# Recognition of a MIP18 family-like protein by an antibody Fv

The target was the MIP18 family-like domain-containing protein from Companilactobacillus.

Target sequence: MSTNEIKQVLSTIIDPDMEIDIVNLGLIYNIELSDTICKITMTMPTRSCQYGESIVDKIKKTIENLDGVTQCNINLVWTPAWTKEKMTKLARLSLGM

Starting Fv, numbered sequentially along each chain: VH: QVQLVQSGAEVKKPGSSVKVSCKASGYTFTNFAISWVRQAPGQGLEYLGYILPRHGYTNYNDKFKGRVTITADKSTSTAYMELSSLRSEDTAVYYCARLLGGSGKTAKAVWGQGTMVTVSS VL: DVVMTQSPLSLPVTLGQPASISCRSSQSVYHQFLGNRLYWFQQRPGQSPRRLIYKASNRDSGVPDRFSGSGSGTDFTLKISRVEAEDVGVYYCMQLRYHPKTFGQGTKLEIK

Computed backbone of the complex, before any changes:
């Protein structure tokens, strides 16, 4: 299991408010895999995002179900702050931005 | 150049199902959501739901709870909408649409030509 | 569901005169990152709808500049500065802020 494979799996997780996957939204800052323990450093669009807890929970469950991962630790950070400029060009195109 | 071409008209009996296809061309299918909208004869527009073809993620209008299923086949650039347990009030023109794009040549909003579904005994 | 209320529902207009269509939402459709989640569509007789305006005020490519959109939050307006024969049809506003996405009832524009 590589960090690129983990990133591809993360791209299947949708922010239901923004209607785009969390990778194209620019929420994933870093992925570390040491043996079978995955650490994901990420943010949310705002601290008050109503879907934040469910997205984090879905990431943990999804990654921990992968062969080769026994634990996924989410490091939710607020620096650097997310801005819409962190979205990929593809995401901005698909949302009409 | 960007087009959504739908399957032909259908006549169905109450209690059966219908599956309408929507073939996309002229753009990268996986880059945009496909929405489904219907219009009963002489009536306004009603939103059914959407799919993100890259992921297969769907979101449905709860009014159709359990009766609507939206899918996508990336290999054929085709979206599908299936409506089950048909009733006479489901008689409508069904549209697929790419609603969210911007106004660039390949990013503009596009609607299919519509598919008439008639439900009668 | 967010209710979208259009006014008027029937709009007879003399050719060459202005037309104005109101759309009011039951709650704000403003998104802090995506802007006003309000679109305008035109449906000519016997045709599929087409988008005229996105994000309340942005005209789609190929839409004549006699069409303009304005408003924010809950109150939106589509204006046609000089109505032409080809403008006959039904105009819908649509909110995309909340699930399910919803349309107004439509405004039928006719030439007197």
């Amino acid at each position: 299991m590589s960090t690129n494979e983990i990133k591809q799996v993360l791209s299947t997780i949708i922010d239901p408010d923004m209607e785009i996957d969390i990778v194209n939204l620019g929420l994933i800052y870093n992925i570390e895999l040491s043996d079978t323990i995955c650490k994901i450093t990420m943010t949310m669009p705002t601290r008050s995002c109503q879907y934040g807890e469910s997205i984090v929970d879905k990431i943990k469950k999804t990654i921990e179900n992968l062969d080769g991962v026994t634990q996924c630790n989410i490091n939710l950070v607020w620096t650097p702050a997310w801005t819409k400029e962190k979205m990929t060009k593809l995401a901005r195109l698909s949302l009409g931005m | 150049q960007v087009q959504l071409v739908q399957s032909g008209a259908e006549v169905k009996k109450p209690g059966s199902s219908v599956k309408v296809s929507c073939k996309a061309s002229g753009y990268t299918f996986t880059n945009f959501a496909i929405s489904w909208v219907r219009q009963a004869p002489g009536q306004g527009l009603e939103y059914l739901g959407y799919i993100l073809p890259r992921h297969g993620y769907t979101n449905y209008n709860d009014k159709f709870k359990g009766r609507v299923t939206i899918t996508a086949d990336k290999s054929t650039s085709t979206a599908y909408m299936e409506l089950s347990s048909l009733r006479s009030e489901d008689t409508a023109v069904y549209y697929c649409a790419r609603l969210l794009g911007g106004s660039g040549k390949t990013a503009k909003a596009v609607w299919g030509q519509g598919t008439m579904v008639t439900v009668s005994s | 569901d967010v209710v979208m209320t259009q006014s008027p529902l029937s709009l007879p207009v003399t050719l060459g005169q202005p037309a104005s269509i109101s759309c009011r939402s039951s709650q704000s459709v403003y998104h802090q990152f995506l802007g006003n989640r309000l679109y305008w569509f035109q449906q000519r007789p016997g045709q599929s709808p087409r988008r005229l305006i996105y994000k309340a005020s942005n005209r789609d490519s190929g839409v004549p500049d006699r069409f303009s959109g304005s408003g924010s939050g809950t109150d939106f307006t589509l204006k046609i500065s000089r109505v032409e024969a080809e403008d006959v049809g039904v105009y819908y506003c649509m909110q995309l802020r909340y699930h399910p996405k919803t349309f107004g009832q439509g405004t039928k524009l006719e030439i007197k």

All structures and changes in binding described here were computed, not measured.

## Heavy-chain CDR1 and light-chain CDR1

Heavy-chain F32Y was predicted to be harmless relative to the starting design, which served as the reference and remained so. F32 had rested against target L93 and S94. Tyrosine, the same ring with an added hydroxyl, kept only the S94 contact, which apparently sufficed.

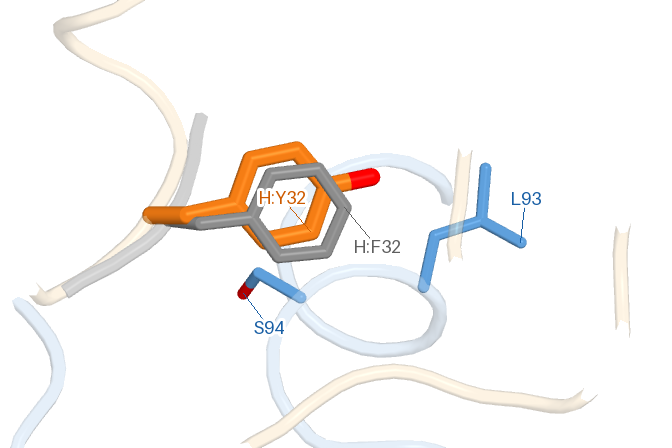
Heavy-chain F32Y beside target L93 and S94, with the old side chain gray, the new one orange and target residues blue. Here and below, any dashes link polar atoms that lie close in one sampled model; the text goes by what most predictions agree on, which may be fewer bonds.

With light-chain H31F, predicted affinity decreased sharply. H31 had formed a hydrogen bond to target D17, and phenylalanine has no side-chain donor to offer a carboxylate. Loss of that bond was a plausible cause, although the mutant could not be placed reliably on the target.

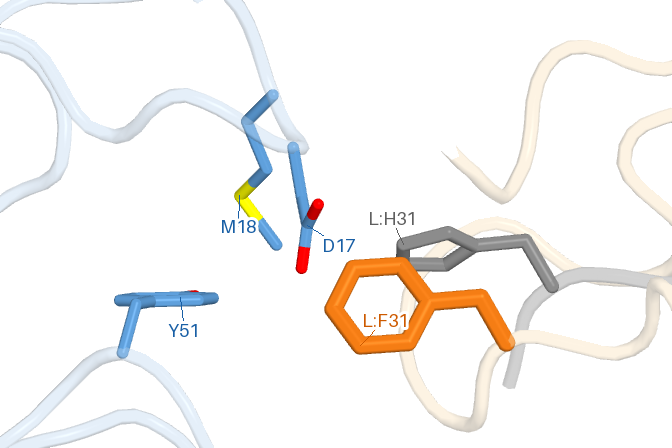
Light-chain H31F with target D17, M18 and Y51.

The modelled interface deteriorated with light-chain F33L. Leucine touched the same target residues as phenylalanine: M18, P45, T46 and W82. Elsewhere, light-chain K55 lost its hydrogen bond to the target G96 backbone, while new contacts appeared with target E19, T46 and S94. These exchanges gave no clear explanation, but a broad ring may have filled the largely nonpolar patch better.

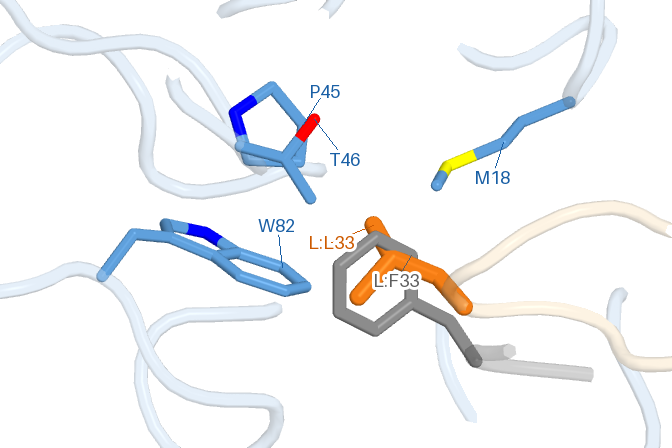
Light-chain F33L among target M18, P45, T46 and W82.

Heavy-chain F32I was predicted to be very harmful. No dependable structure emerged to show what became of the contacts with target L93 and S94. Since tyrosine had been tolerated, the position seemed to need an aromatic ring, for which a branched aliphatic side chain was a poor substitute.

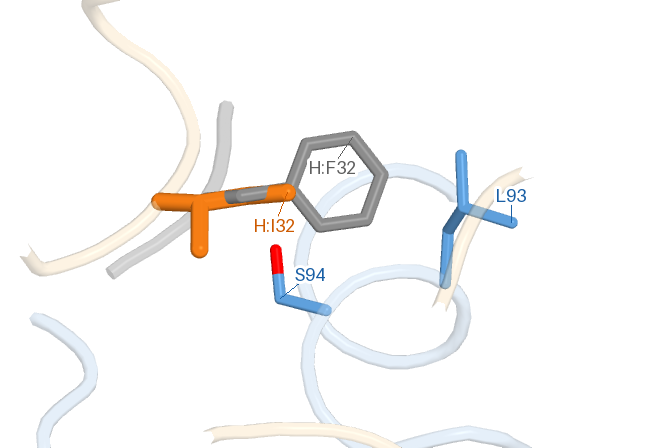
Heavy-chain F32I with target L93 and S94.

## Around target I14, D17 and E19

Predicted affinity fell steeply with heavy-chain L52Y. Leucine had made a hydrophobic contact with target I14. The larger tyrosine may have crowded this spot, but the mutant's position on the target was too uncertain to confirm it.

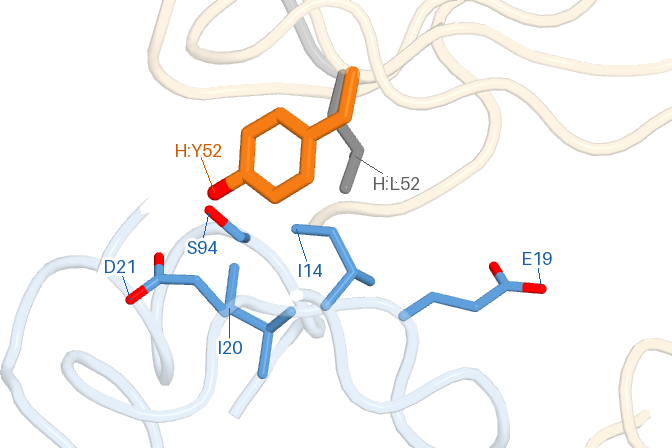
Heavy-chain L52Y with target I14, E19, I20, D21 and S94.

Light-chain H31V made the modelled interface deteriorate badly. Like phenylalanine, valine yielded no trustworthy pose and could not supply histidine's hydrogen bond to target D17. The failure of both a large and a small nonpolar residue pointed to polarity more than size.

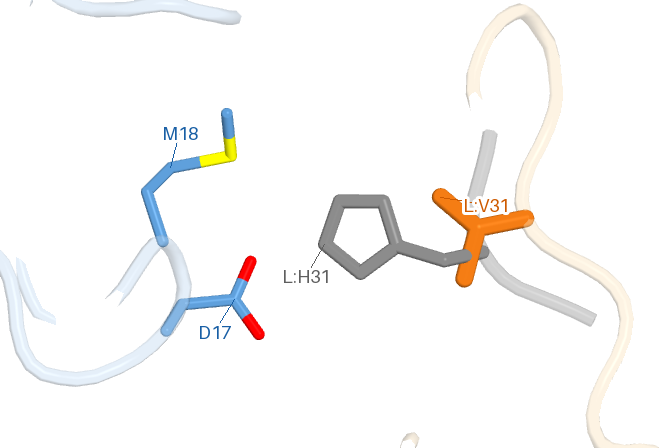
Light-chain H31V, laid onto the reference pose, with target D17 and M18.

Light-chain H99N was predicted to be helpful, and this mutant became the reference. H99, in CDR3, had made no persistent contact with the target, whereas asparagine formed a hydrogen bond to target E19. Heavy-chain Y50 gained a hydrogen bond to the same glutamate, which already had a salt bridge with light-chain K101. The compact amide probably helped the two chains surround the carboxylate with donors.

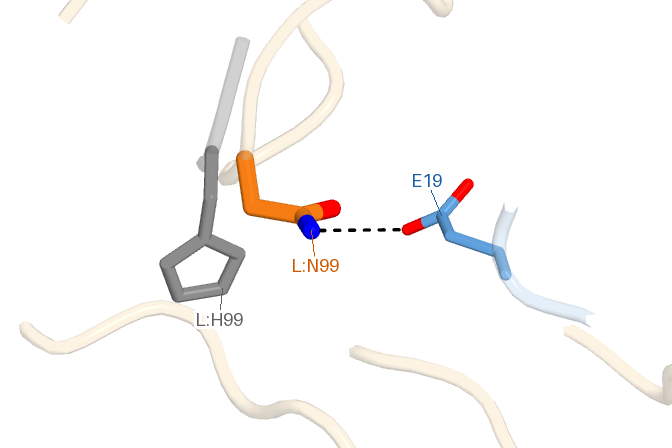
Light-chain H99N beside target E19.

## The margins of the CDR1 loops

Heavy-chain A33E left predicted affinity essentially unchanged and was not carried forward. Neither alanine nor glutamate engaged the target steadily, which may explain why the added charge was tolerated. Nearby, heavy-chain N31 gained a backbone hydrogen bond to target S94, and heavy-chain Y50 lost its packing against target E19.

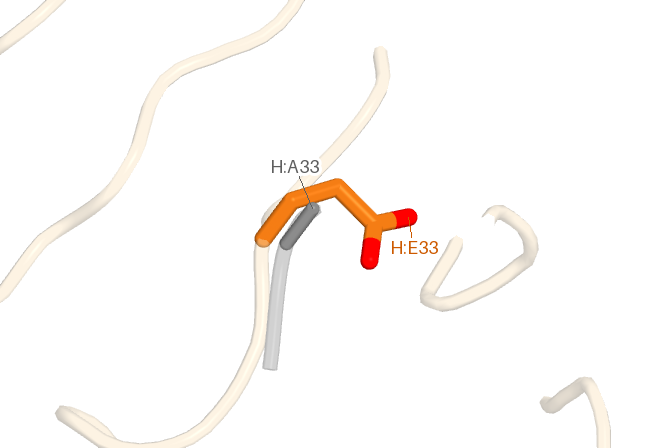
Heavy-chain A33E, with no target residue near enough to draw.

Light-chain Q32K was predicted to be harmless, and the reference stood. Glutamine and lysine each only grazed target T46, so the new positive charge found no acidic partner on the target.

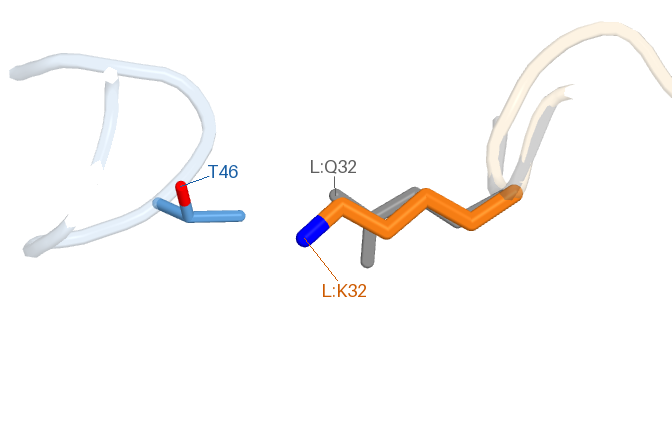
Light-chain Q32K near target T46.

## Heavy-chain CDR2

With heavy-chain Y57L, predicted affinity decreased. Leucine still lay against target I14, as tyrosine had, but neighbouring heavy-chain H55 no longer packed against target D21. The aromatic ring may have helped to hold this part of the loop in position.

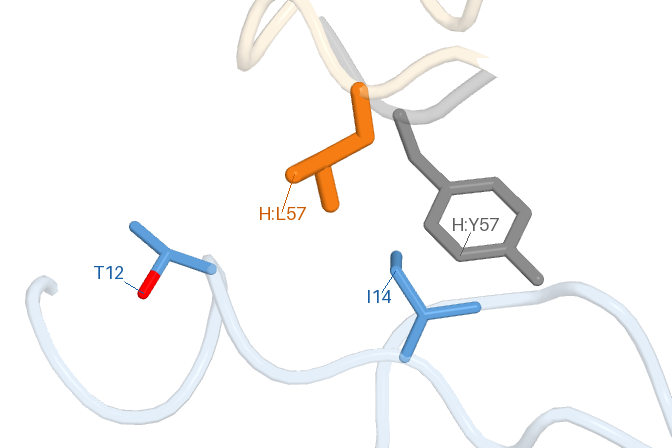
Heavy-chain Y57L with target T12 and I14.

The modelled interface improved with heavy-chain H55Q, which joined light-chain H99N in the reference. Glutamine preserved histidine's hydrogen bond to the target S11 backbone and its contact with target I14. It gave up both packing and hydrogen bonding with target D21 and settled against target T12. The flexible amide may simply have fitted this stretch better, enough to outweigh a lost hydrogen bond.

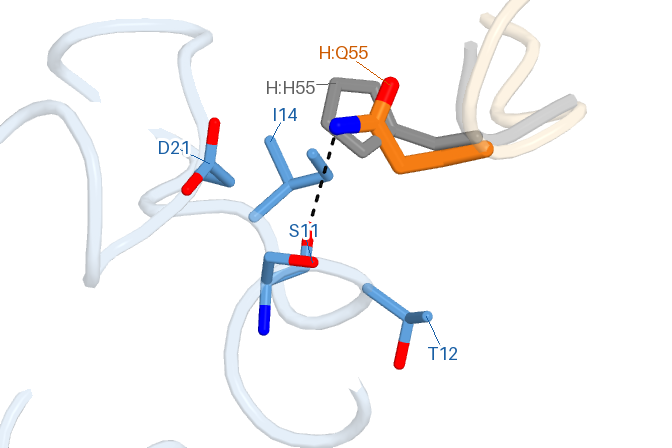
Heavy-chain H55Q with target S11, T12, I14 and D21.

## The heavy chain and the target's C-terminal segment

Heavy-chain G101K was predicted to be harmful. This CDR3 glycine had only brushed target L93, S94 and G96. Lysine made a salt bridge to target E19 and leaned on target L95, and heavy-chain Q55 gained a hydrogen bond to target D21. However, heavy-chain A107 lost contact with target L93. Fitting a long side chain in place of glycine may have disturbed the loop by more than the new contacts repaid.

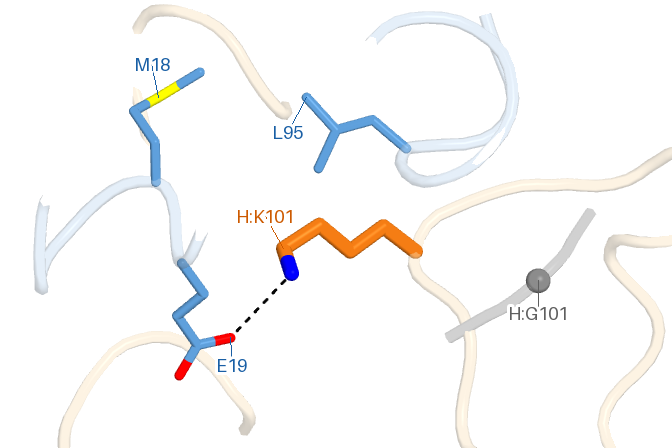
Heavy-chain G101K with target M18, E19 and L95, the reference binder laid onto the mutant's pose.

Predicted affinity held steady with heavy-chain T106K, and the swap was not kept. Although the position belonged to CDR3, neither residue made a lasting contact with the target.

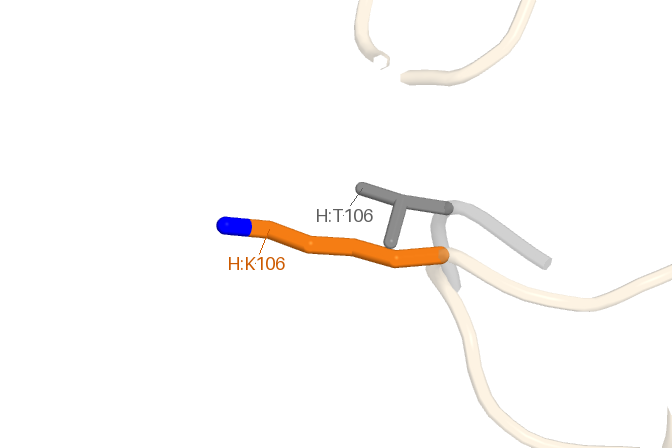
Heavy-chain T106K, with no target residue within drawing distance.

Heavy-chain R54F caused the modelled interface to deteriorate. The CDR2 arginine had skimmed target L90, and phenylalanine instead skimmed target S11. Light-chain L34 gained packing against target L95 and M97, while heavy-chain A107 again parted from target L93. The contacts did not clearly account for the result, although leaving a hydrophobic ring with so little to cover may have contributed.

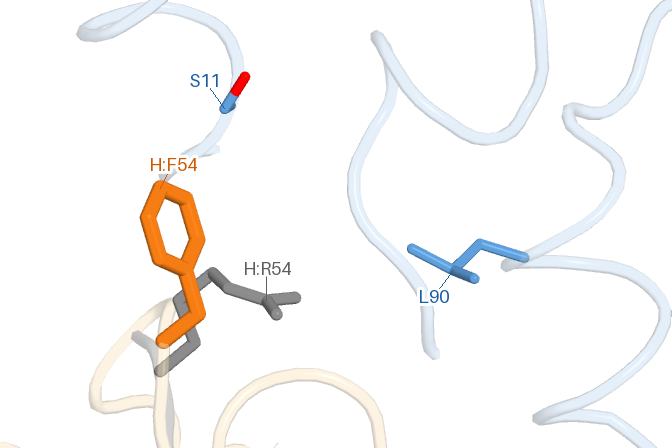
Heavy-chain R54F with target S11 and L90.

## Near the junction of the heavy and light chains

Heavy-chain Y50H was predicted to be harmless, but did not displace the reference. Histidine reproduced both tyrosine's hydrogen bond and its packing with target E19, suggesting that either polar ring could serve. Among several surrounding shifts, heavy-chain L52 and Y57 came against that glutamate and heavy-chain A107 lost target L93. The latter loss was therefore not always costly.

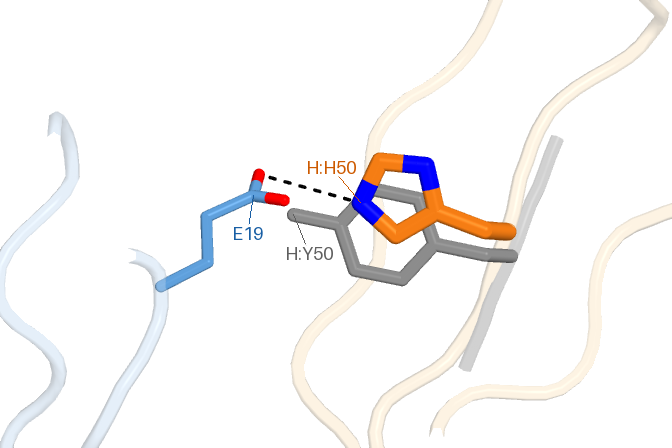
Heavy-chain Y50H beside target E19.

With heavy-chain L100A, the modelled interface was about as good as before, and leucine was retained. L100 had formed a backbone-to-backbone hydrogen bond with target G96, whereas alanine made only glancing contact with target S94, L95 and G96. Heavy-chain F32 lost its packing on target L93, perhaps offset by a new contact between light-chain L34 and target L95. The leucine side chain itself appeared to contribute little.

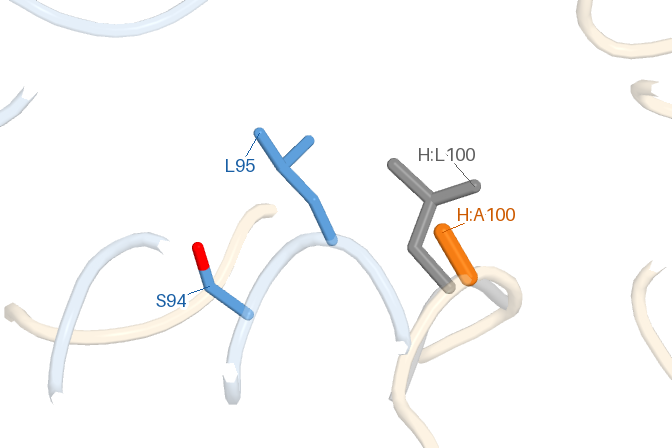
Heavy-chain L100A with target S94 and L95.

## The target loop from I14 to D21

Heavy-chain L52V greatly decreased predicted affinity. Valine, one carbon smaller, lost leucine's hold on target I14 and found no other steady partner. A new hydrogen bond from heavy-chain Q55 to target D21 did not compensate. Together with the tyrosine mutant, this suggested a narrow size requirement, with valine too short and tyrosine too bulky.

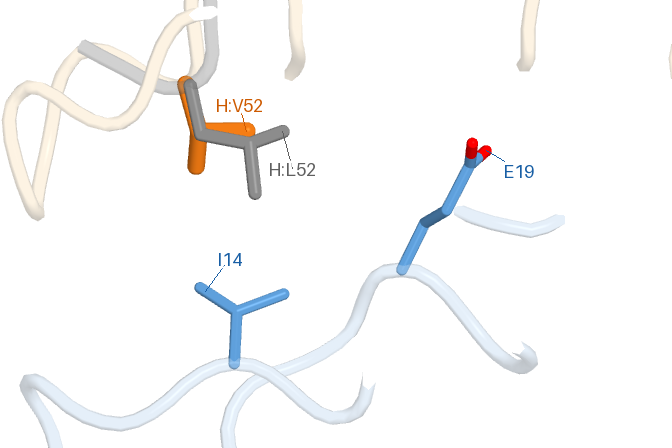
Heavy-chain L52V with target I14 and E19.

Light-chain H31Y was predicted to be harmful. Tyrosine lay against target D17 and M18 but, despite its hydroxyl, did not reproduce histidine's hydrogen bond to D17. Heavy-chain Q55 and A107 also lost their respective contacts with target T12 and L93. All three swaps at this position were consistent with a need for a donor placed where histidine put it.

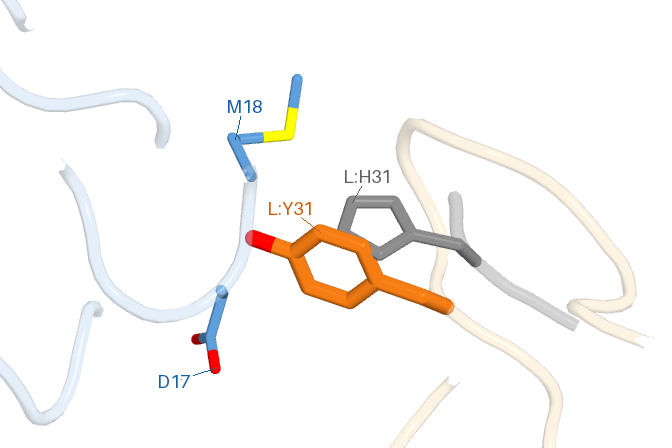
Light-chain H31Y with target D17 and M18.

## The interface as a whole

The best design carried light-chain H99N + heavy-chain H55Q, and its modelled interface was greatly improved over the start and predicted with confidence.

Final sequence: VH: QVQLVQSGAEVKKPGSSVKVSCKASGYTFTNFAISWVRQAPGQGLEYLGYILPRQGYTNYNDKFKGRVTITADKSTSTAYMELSSLRSEDTAVYYCARLLGGSGKTAKAVWGQGTMVTVSS VL: DVVMTQSPLSLPVTLGQPASISCRSSQSVYHQFLGNRLYWFQQRPGQSPRRLIYKASNRDSGVPDRFSGSGSGTDFTLKISRVEAEDVGVYYCMQLRYNPKTFGQGTKLEIK

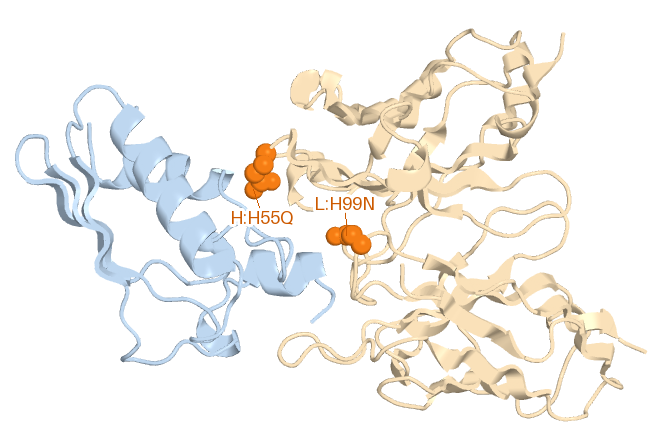
The final complex, with the target pale blue, the binder pale orange and the side chains of light-chain H99N + heavy-chain H55Q as orange spheres.

The predictions favored precisely placed donors around the target's acidic loop. Target D17 paired with light-chain H31 and R97, and target E19 with light-chain N99 and K101 and a tyrosine or histidine at heavy-chain 50. The two salt-bridging residues were never varied, so their importance remained an inference. At heavy-chain 55, glutamine was preferred to histidine against target S11, T12 and I14.

For the nonpolar contacts, the predictions favored particular shapes: leucine at heavy-chain 52 and tyrosine at heavy-chain 57 against target I14, phenylalanine at light-chain 33 against target M18, P45, T46 and W82, and an aromatic ring at heavy-chain 32 beside target L93 and S94. They argued against exchanging these rings for aliphatic side chains, resizing heavy-chain L52, replacing light-chain H31, or introducing lysine at heavy-chain 101 or phenylalanine at heavy-chain 54. Charges added at the margins, without a partner on the target, brought no predicted gain.